How should a small protein cover a surface where oily side chains, exposed backbone and charges of both signs lie close together? This site on the CoA-binding domain-containing protein from Malassezia posed that problem across several loops and helices.

Target sequence: MVSPAEQHAMHQFFRARQYAVVGASADRNKFGNKVLRWYIDRHLNVTPVHPSQSSIEGHMATKTLGDVMDQAPNPYEALTGVSIITPPSVSLKLLQDAISDKRISGFWLQPGAADALVVKWISEQPTDLQKKMIYSGPCILVEGDNLARMTGRL

Starting minibinder: SEVDAVNNFFTPEQIMRLFRQLLRKYEIDLSKLDPGDDGEVAQLRMIALMFMLAARAERIAAQ

The two are predicted to dock like this:
């Protein structure tokens, strides 16, 4: 069940001009790798975020999400869409730390990245912030192509 | 429920055929999937549900 705010988030996600994958993995059997490769195969500007690896799938990684925007040449004009493939407690802390960052235009929590506590926390946020959140089950591997084509990004 | 919509529409053989197609499409090797990793299991479950709901919608539209 996708609310109107989440539908808005889905329709706006691919208006971003760069992307970050939090929970990226070098292991091709992990969904953090499959999501990263989804962006790479489509020639979208993507940065893997990983605490200890410097490169994943031939792309330079940053240690934090904030570094992705800090390293971008025009981060308040060319906004960032963030894919999240982390355990729910990690997802919640990431959202709490990053939700006010105006350089981020969308958060896409993959299935399993949001539990009941994350969903409750999102529901308590102002509507403008809820409109940036995809979290109720949509998977970029399934939904991403259609949504990216609708915005002209693909 | 959406699970019931899938289960009531397809035979078990059709579900298994769709599931094998899904595994190929998304490059999922079940032997390497960690069943104790709740995030991995949740992603596979949601991908499978969405894949089979899309297949059901396509078959209905073709009628």
């Amino acid at each position: 069940m996708v609310s109107p705010a989440e539908q808005h988030a889905m329709h706006q996600f691919f208006r971003a001009r760069q992307y970050a994958v939090v929970g990226a993995s070098a292991d091709r059997n992990k969904f953090g790798n499959k999501v990263l490769r989804w962006y790479i195969d489509r020639h979208l500007n993507v940065t893997p975020v990983h605490p200890s690896q410097s490169s994943i799938e031939g792309h330079m990684a940053t240690k934090t999400l904030g570094d992705v925007m800090d390293q971008a040449p025009n981060p308040y004009e060319a906004l960032t869409g963030v894919s999240i493939i982390t355990p729910p407690s990690v997802s919640l802390k990431l959202l709490q730390d990053a939700i006010s960052d105006k350089r981020i235009s969308g958060f896409w929590l993959q299935p399993g990245a949001a539990d009941a506590l994350v969903v409750k926390w999102i529901s308590e946020q102002p509507t403008d912030l809820q409109k940036k959140m995809i979290y109720s089950g949509p998977c970029i591997l399934v939904e991403g192509d259609n949504l990216a084509r609708m915005t002209g990004r693909l | 429920s959406e699970v019931d919509a899938v289960n009531n529409f397809f035979t078990p053989e059709q579900i298994m055929r769709l599931f094998r197609q899904l595994l190929r499409k998304y490059e999922i090797d079940l032997s390497k999937l960690d069943p104790g990793d709740d995030g991995e299991v949740a992603q596979l479950r949601m991908i499978a549900l969405m894949f089979m709901l899309a297949a059901r919608a396509e078959r209905i539209a073709a009628q």

All structures and binding effects described here were computed, and none was measured in an experiment.

The 63-residue binder met the target with its second helix, the following loop and its third helix. Each variant was built on, and compared with, the best design so far, called the parent. Mutated residues always belong to the binder.

The first variant carried M50→Q, replacing a third-helix methionine that rested on target V142. Predicted affinity increased greatly, and this became the parent. Glutamine still lay against V142, while binder Q43 gained contact with target Q110. A polar side chain may have suited this spot better, though the contacts hardly explained so large a gain.

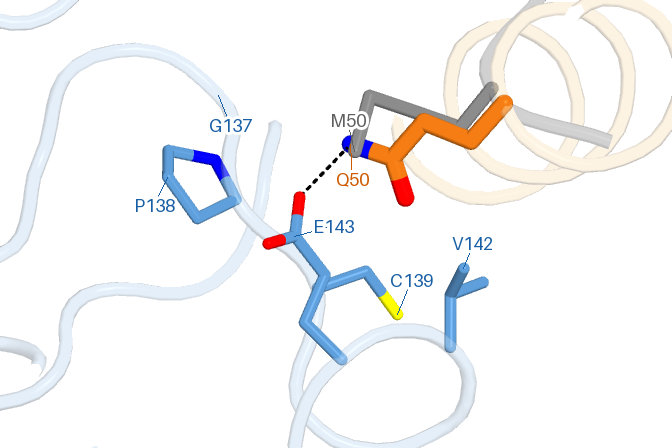
M50→Q, with the old side chain gray, the new one orange, and target G137, P138, C139, V142 and E143 blue. In every panel, a dashed line is a polar contact in that particular model; the discussion ignores those that don't recur across predictions.

E40→V changed a glutamate early in the third helix that touched target K30 and F31 and hydrogen-bonded to the F31 backbone. Predicted binding was far weaker. No reliable bound arrangement emerged; possibly valine, which branches close to the backbone, fitted this turn of helix poorly.

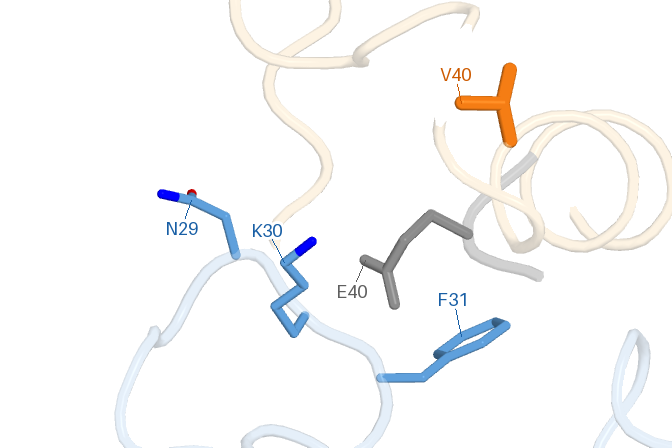
E40→V beside target N29, K30 and F31.

In L33→I + M46→L + A57→R, only the methionine had steady partners beforehand, target P111 and G137. The modelled interface improved, and all three mutations were carried forward. I33 grazed target N29, L46 kept P111, and R57 formed a salt bridge with target E143. Binder Y26 also gained a hydrogen bond to the target L141 backbone. The new charge pair plausibly helped, but this variant could not apportion credit.

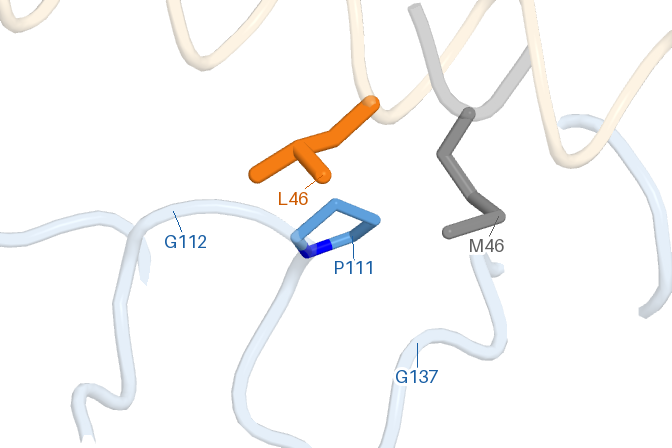
M46→L near target P111, G112 and G137.

I47→S altered a third-helix isoleucine nestled against target F31, P111 and C139. The variant was a much poorer predicted binder. Serine only skimmed those residues, suggesting that it offered too little nonpolar surface to cover the patch.

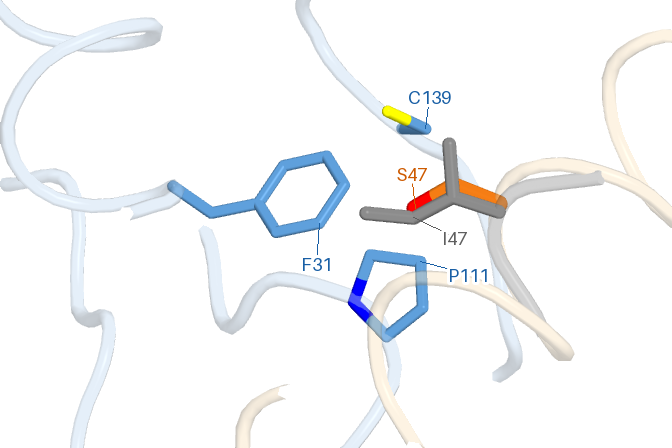
I47→S facing target F31, P111 and C139.

E27→S + L44→Y + I47→Y changed that isoleucine again, along with a leucine on target F31 and a loop glutamate paired with target R37. The modelled interaction got much weaker. The salt bridge vanished, and although Y44 and Y47 hydrogen-bonded to target N29 and Q110 respectively, binder I28 lost contact with F31. The two large rings may have crowded the surrounding packing.

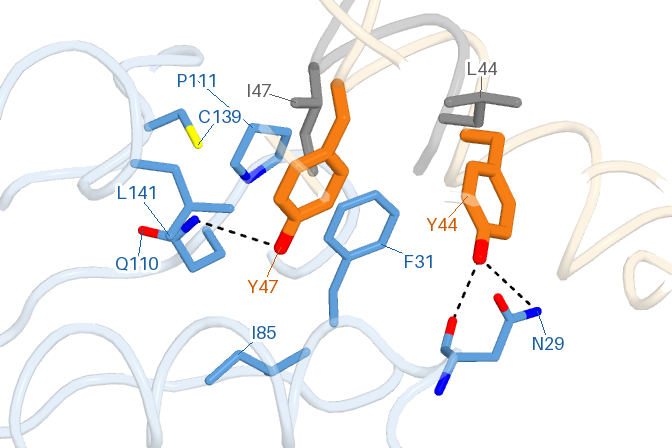
L44→Y + I47→Y among target N29, F31, Q110, P111, C139 and L141.

R57→L exchanged the arginine paired with target E143 for an uncharged side chain. Predicted affinity decreased sharply. Leucine found no lasting partner on the target, supporting the inference that the salt bridge mattered.

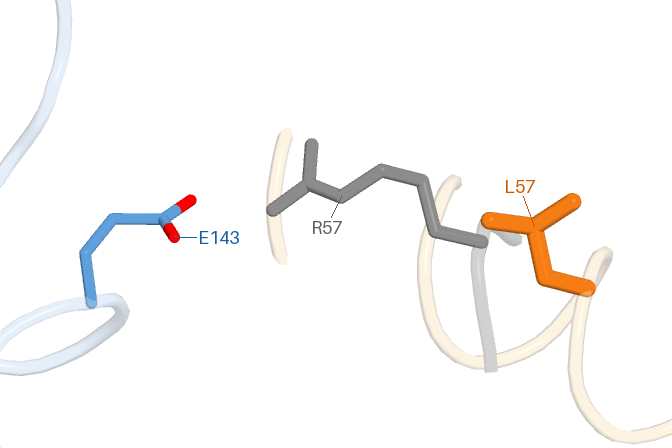
R57→L opposite target E143.

Next came I28→Q, at a loop residue that leaned on target F31. Predicted binding was much weaker, and the binder could not be placed with confidence. A polar amide was probably a poor substitute for hydrocarbon against the aromatic ring.

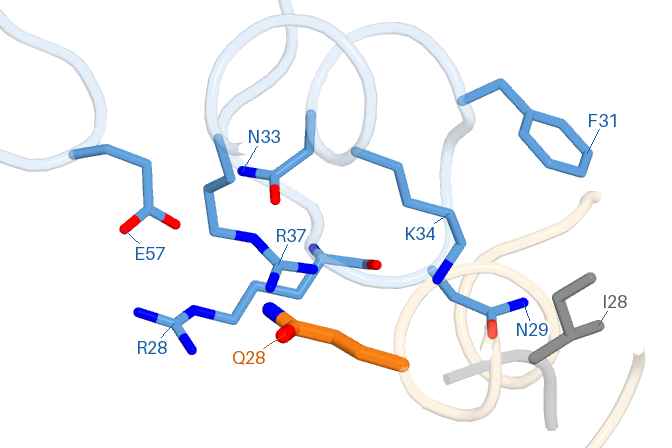
I28→Q laid onto the parent's pose, near target N29, F31, K34 and R37.

Y26→Q + K32→F + I47→Y spanned both contacting helices and the loop. Y26 had lain against target L141 and V142, K32 against target N29, and I47 in its nonpolar patch. The modelled interface deteriorated severely. With no dependable structure of the complex, the loss could not be traced to any one mutation.

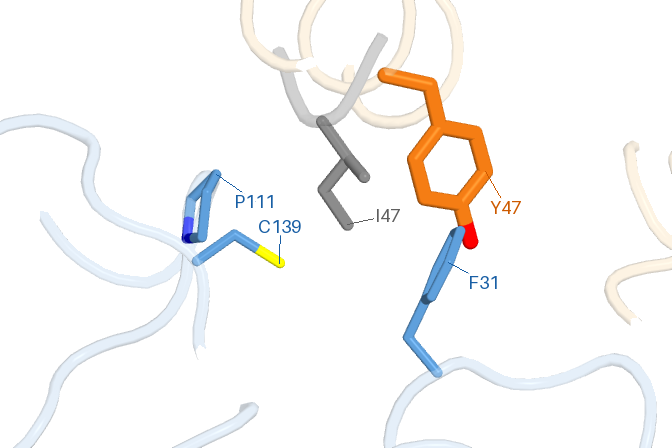
I47→Y overlaid on the parent's pose, with target F31, P111 and C139.

G39→F added a ring near the start of the third helix, where glycine had made no consistent target contact. The result was a better predicted binder and the new parent. Phenylalanine settled against target I85, T86, P87 and G112, probably burying loop surface that the binder had left uncovered.

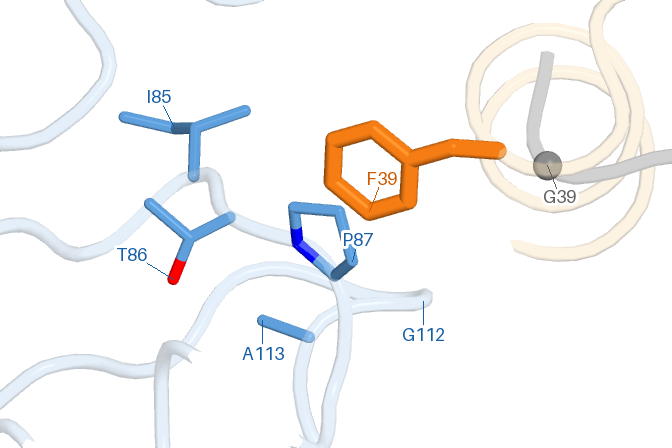
G39→F with target I85, T86, P87, G112 and A113.

A54→Y enlarged a third-helix alanine that only brushed target V142 and E143. Predicted affinity was essentially unchanged, so the parent stayed. Tyrosine made fuller contact with both residues, but the added packing apparently brought no net benefit.

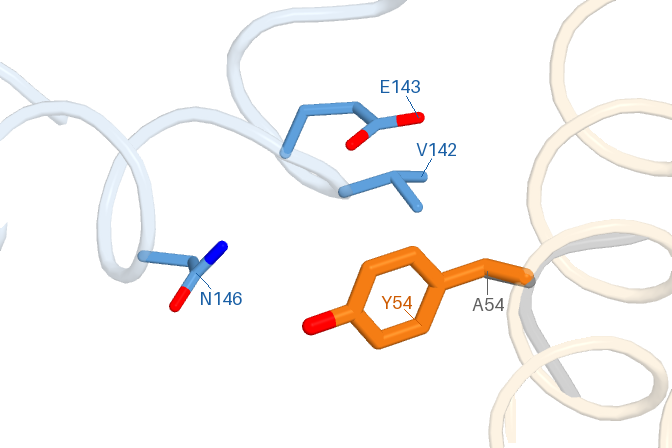
A54→Y alongside target V142, E143 and N146.

E27→D + L44→I + I47→E revisited the glutamate paired with target R37 and two side chains on target F31. The modelled interaction got weaker. The shorter aspartate lost the salt bridge, I44 retained F31, and E47 hydrogen-bonded to target Q110 but left target C139. Placing a charge in nonpolar surroundings was one likely cost.

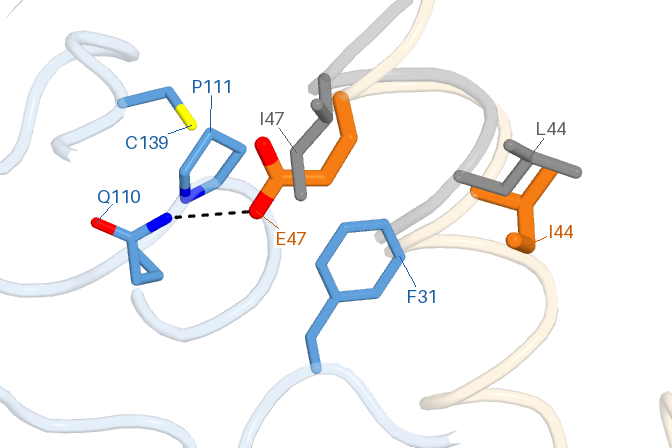
L44→I + I47→E near target F31, Q110, P111 and C139.

E27→R + I47→T + A54→S reversed the charge facing target R37, shrank the isoleucine on target F31, P111 and C139, and added a hydroxyl near target V142. Predicted binding held about level, and the parent was retained. R27 lost the salt bridge but kept its backbone hydrogen bond to target K34, T47 stayed on F31, and S54 made only glancing contact. Threonine's methyl group may have preserved packing that serine could not, and the bridge to R37 appeared dispensable in this combination.

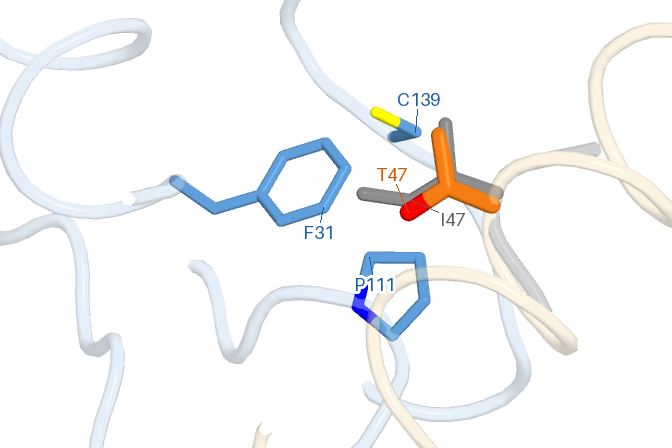
I47→T beside target F31, P111 and C139.

I28→E + E40→H + L44→Y replaced three neighbours of target F31: two had pressed against it, and E40 had bonded to its backbone. Predicted affinity decreased steeply. E28 made no stable contact, H40 touched only target K30, and Y44 remained on F31. Binder Y26 also lost its hydrogen bonds to target K34 and L141. The result fitted a need for hydrocarbon at position 28, without isolating it.

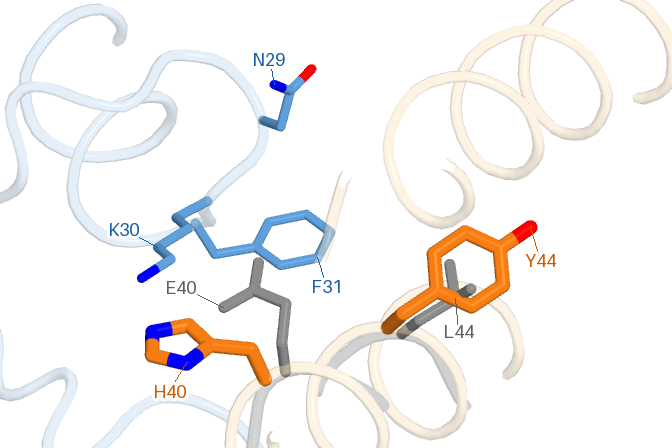
E40→H + L44→Y around target N29, K30 and F31.

In I28→V + F39→H + Q43→L, the isoleucine and glutamine had touched target F31, while the phenylalanine covered target I85, T86, P87 and G112. This was a poorer predicted binder. V28 and L43 both held on to F31, and L43 reached G112, but H39 kept only P87. Reduced coverage by the smaller, more polar ring may have contributed.

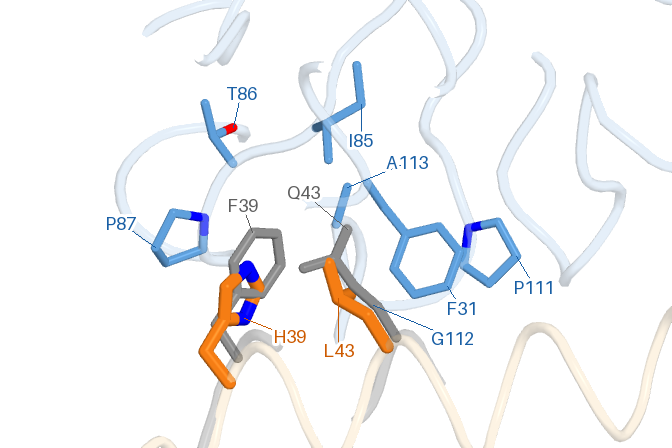
F39→H + Q43→L with target F31, I85, T86, P87 and G112.

E40→G removed the side chain that lay along target K30 and bonded to the target F31 backbone. The modelled interaction was about as strong as before, and the mutation was not kept. Glycine had no persistent partner, so the glutamate's contacts seemed expendable. Valine's earlier penalty therefore probably came from its own shape, although the parent had changed in between.

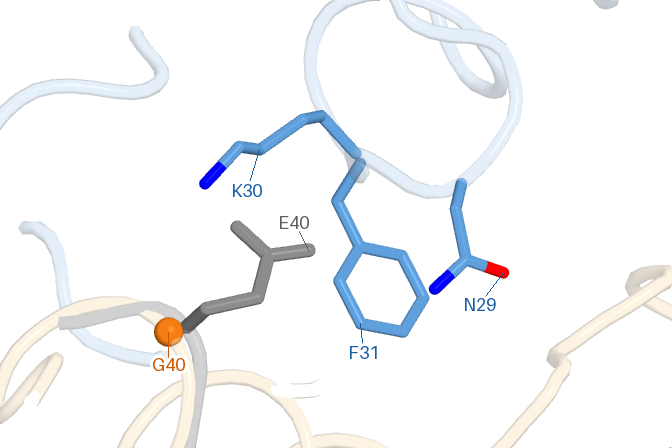
E40→G next to target N29, K30 and F31.

Y26→F + K32→A + A54→H deleted the hydroxyl bonded to the target L141 backbone, trimmed the lysine on target N29, and enlarged the alanine near target V142. Predicted affinity scarcely moved, leaving the parent in place. F26 preserved the packing against L141 and V142 and the backbone bond to target K34, A32 still met N29, and H54 rested on V142. The ring at position 26 seemed to matter more than its hydroxyl.

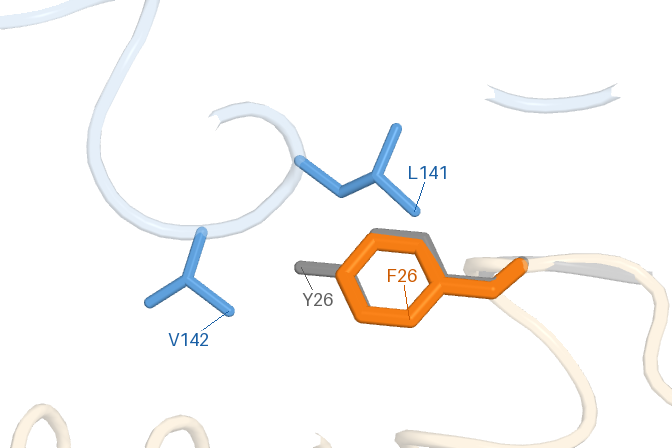
Y26→F against target L141 and V142.

K32→R + F39→R + L44→R put arginines where the parent touched target N29, the patch around target P87, and target F31, respectively. Predicted binding was far weaker. No trustworthy complex was obtained, but charged groups probably suited the two nonpolar contacts badly, and nearby target K30 may have added repulsion.

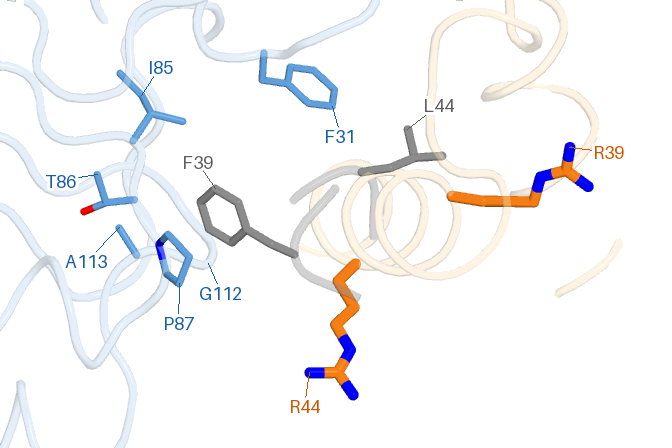
F39→R + L44→R superimposed on the parent's pose, with target F31, I85, T86, P87 and G112.

The best design overall carried L33→I + G39→F + M46→L + M50→Q + A57→R. It was a far better predicted binder than the starting sequence, and its interface was modelled with confidence.

Final sequence: SEVDAVNNFFTPEQIMRLFRQLLRKYEIDLSKIDPGDDFEVAQLRLIALQFMLAARRERIAAQ

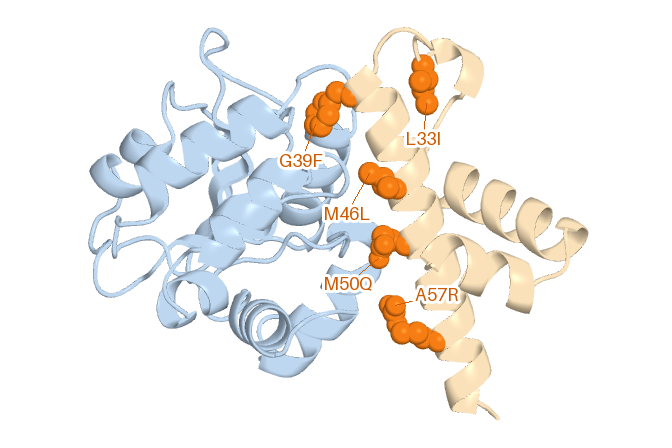
The whole final complex, with the target pale blue, the binder pale orange, and side chains that differ from the start as orange spheres.

Taken together, the predictions favored a binder that surrounded target F31 with moderately sized hydrocarbon side chains: isoleucine at 28 and 47 and, less directly tested, leucine at 44. They also favored phenylalanine at binder position 39 to cover the target loop from I85 to P87, glutamine over methionine at 50, and arginine at 57 opposite target E143. An aromatic ring at binder position 26 covered target L141 and V142, while binder positions 27, 32 and 54 tolerated some substitutions and 40 accepted glycine. The single mutations to avoid were valine at 40, glutamine at 28, serine at 47 and leucine at 57. Combinations that put tyrosines or charges in place of the hydrocarbon around target F31 were also disfavored, even when they formed new hydrogen bonds.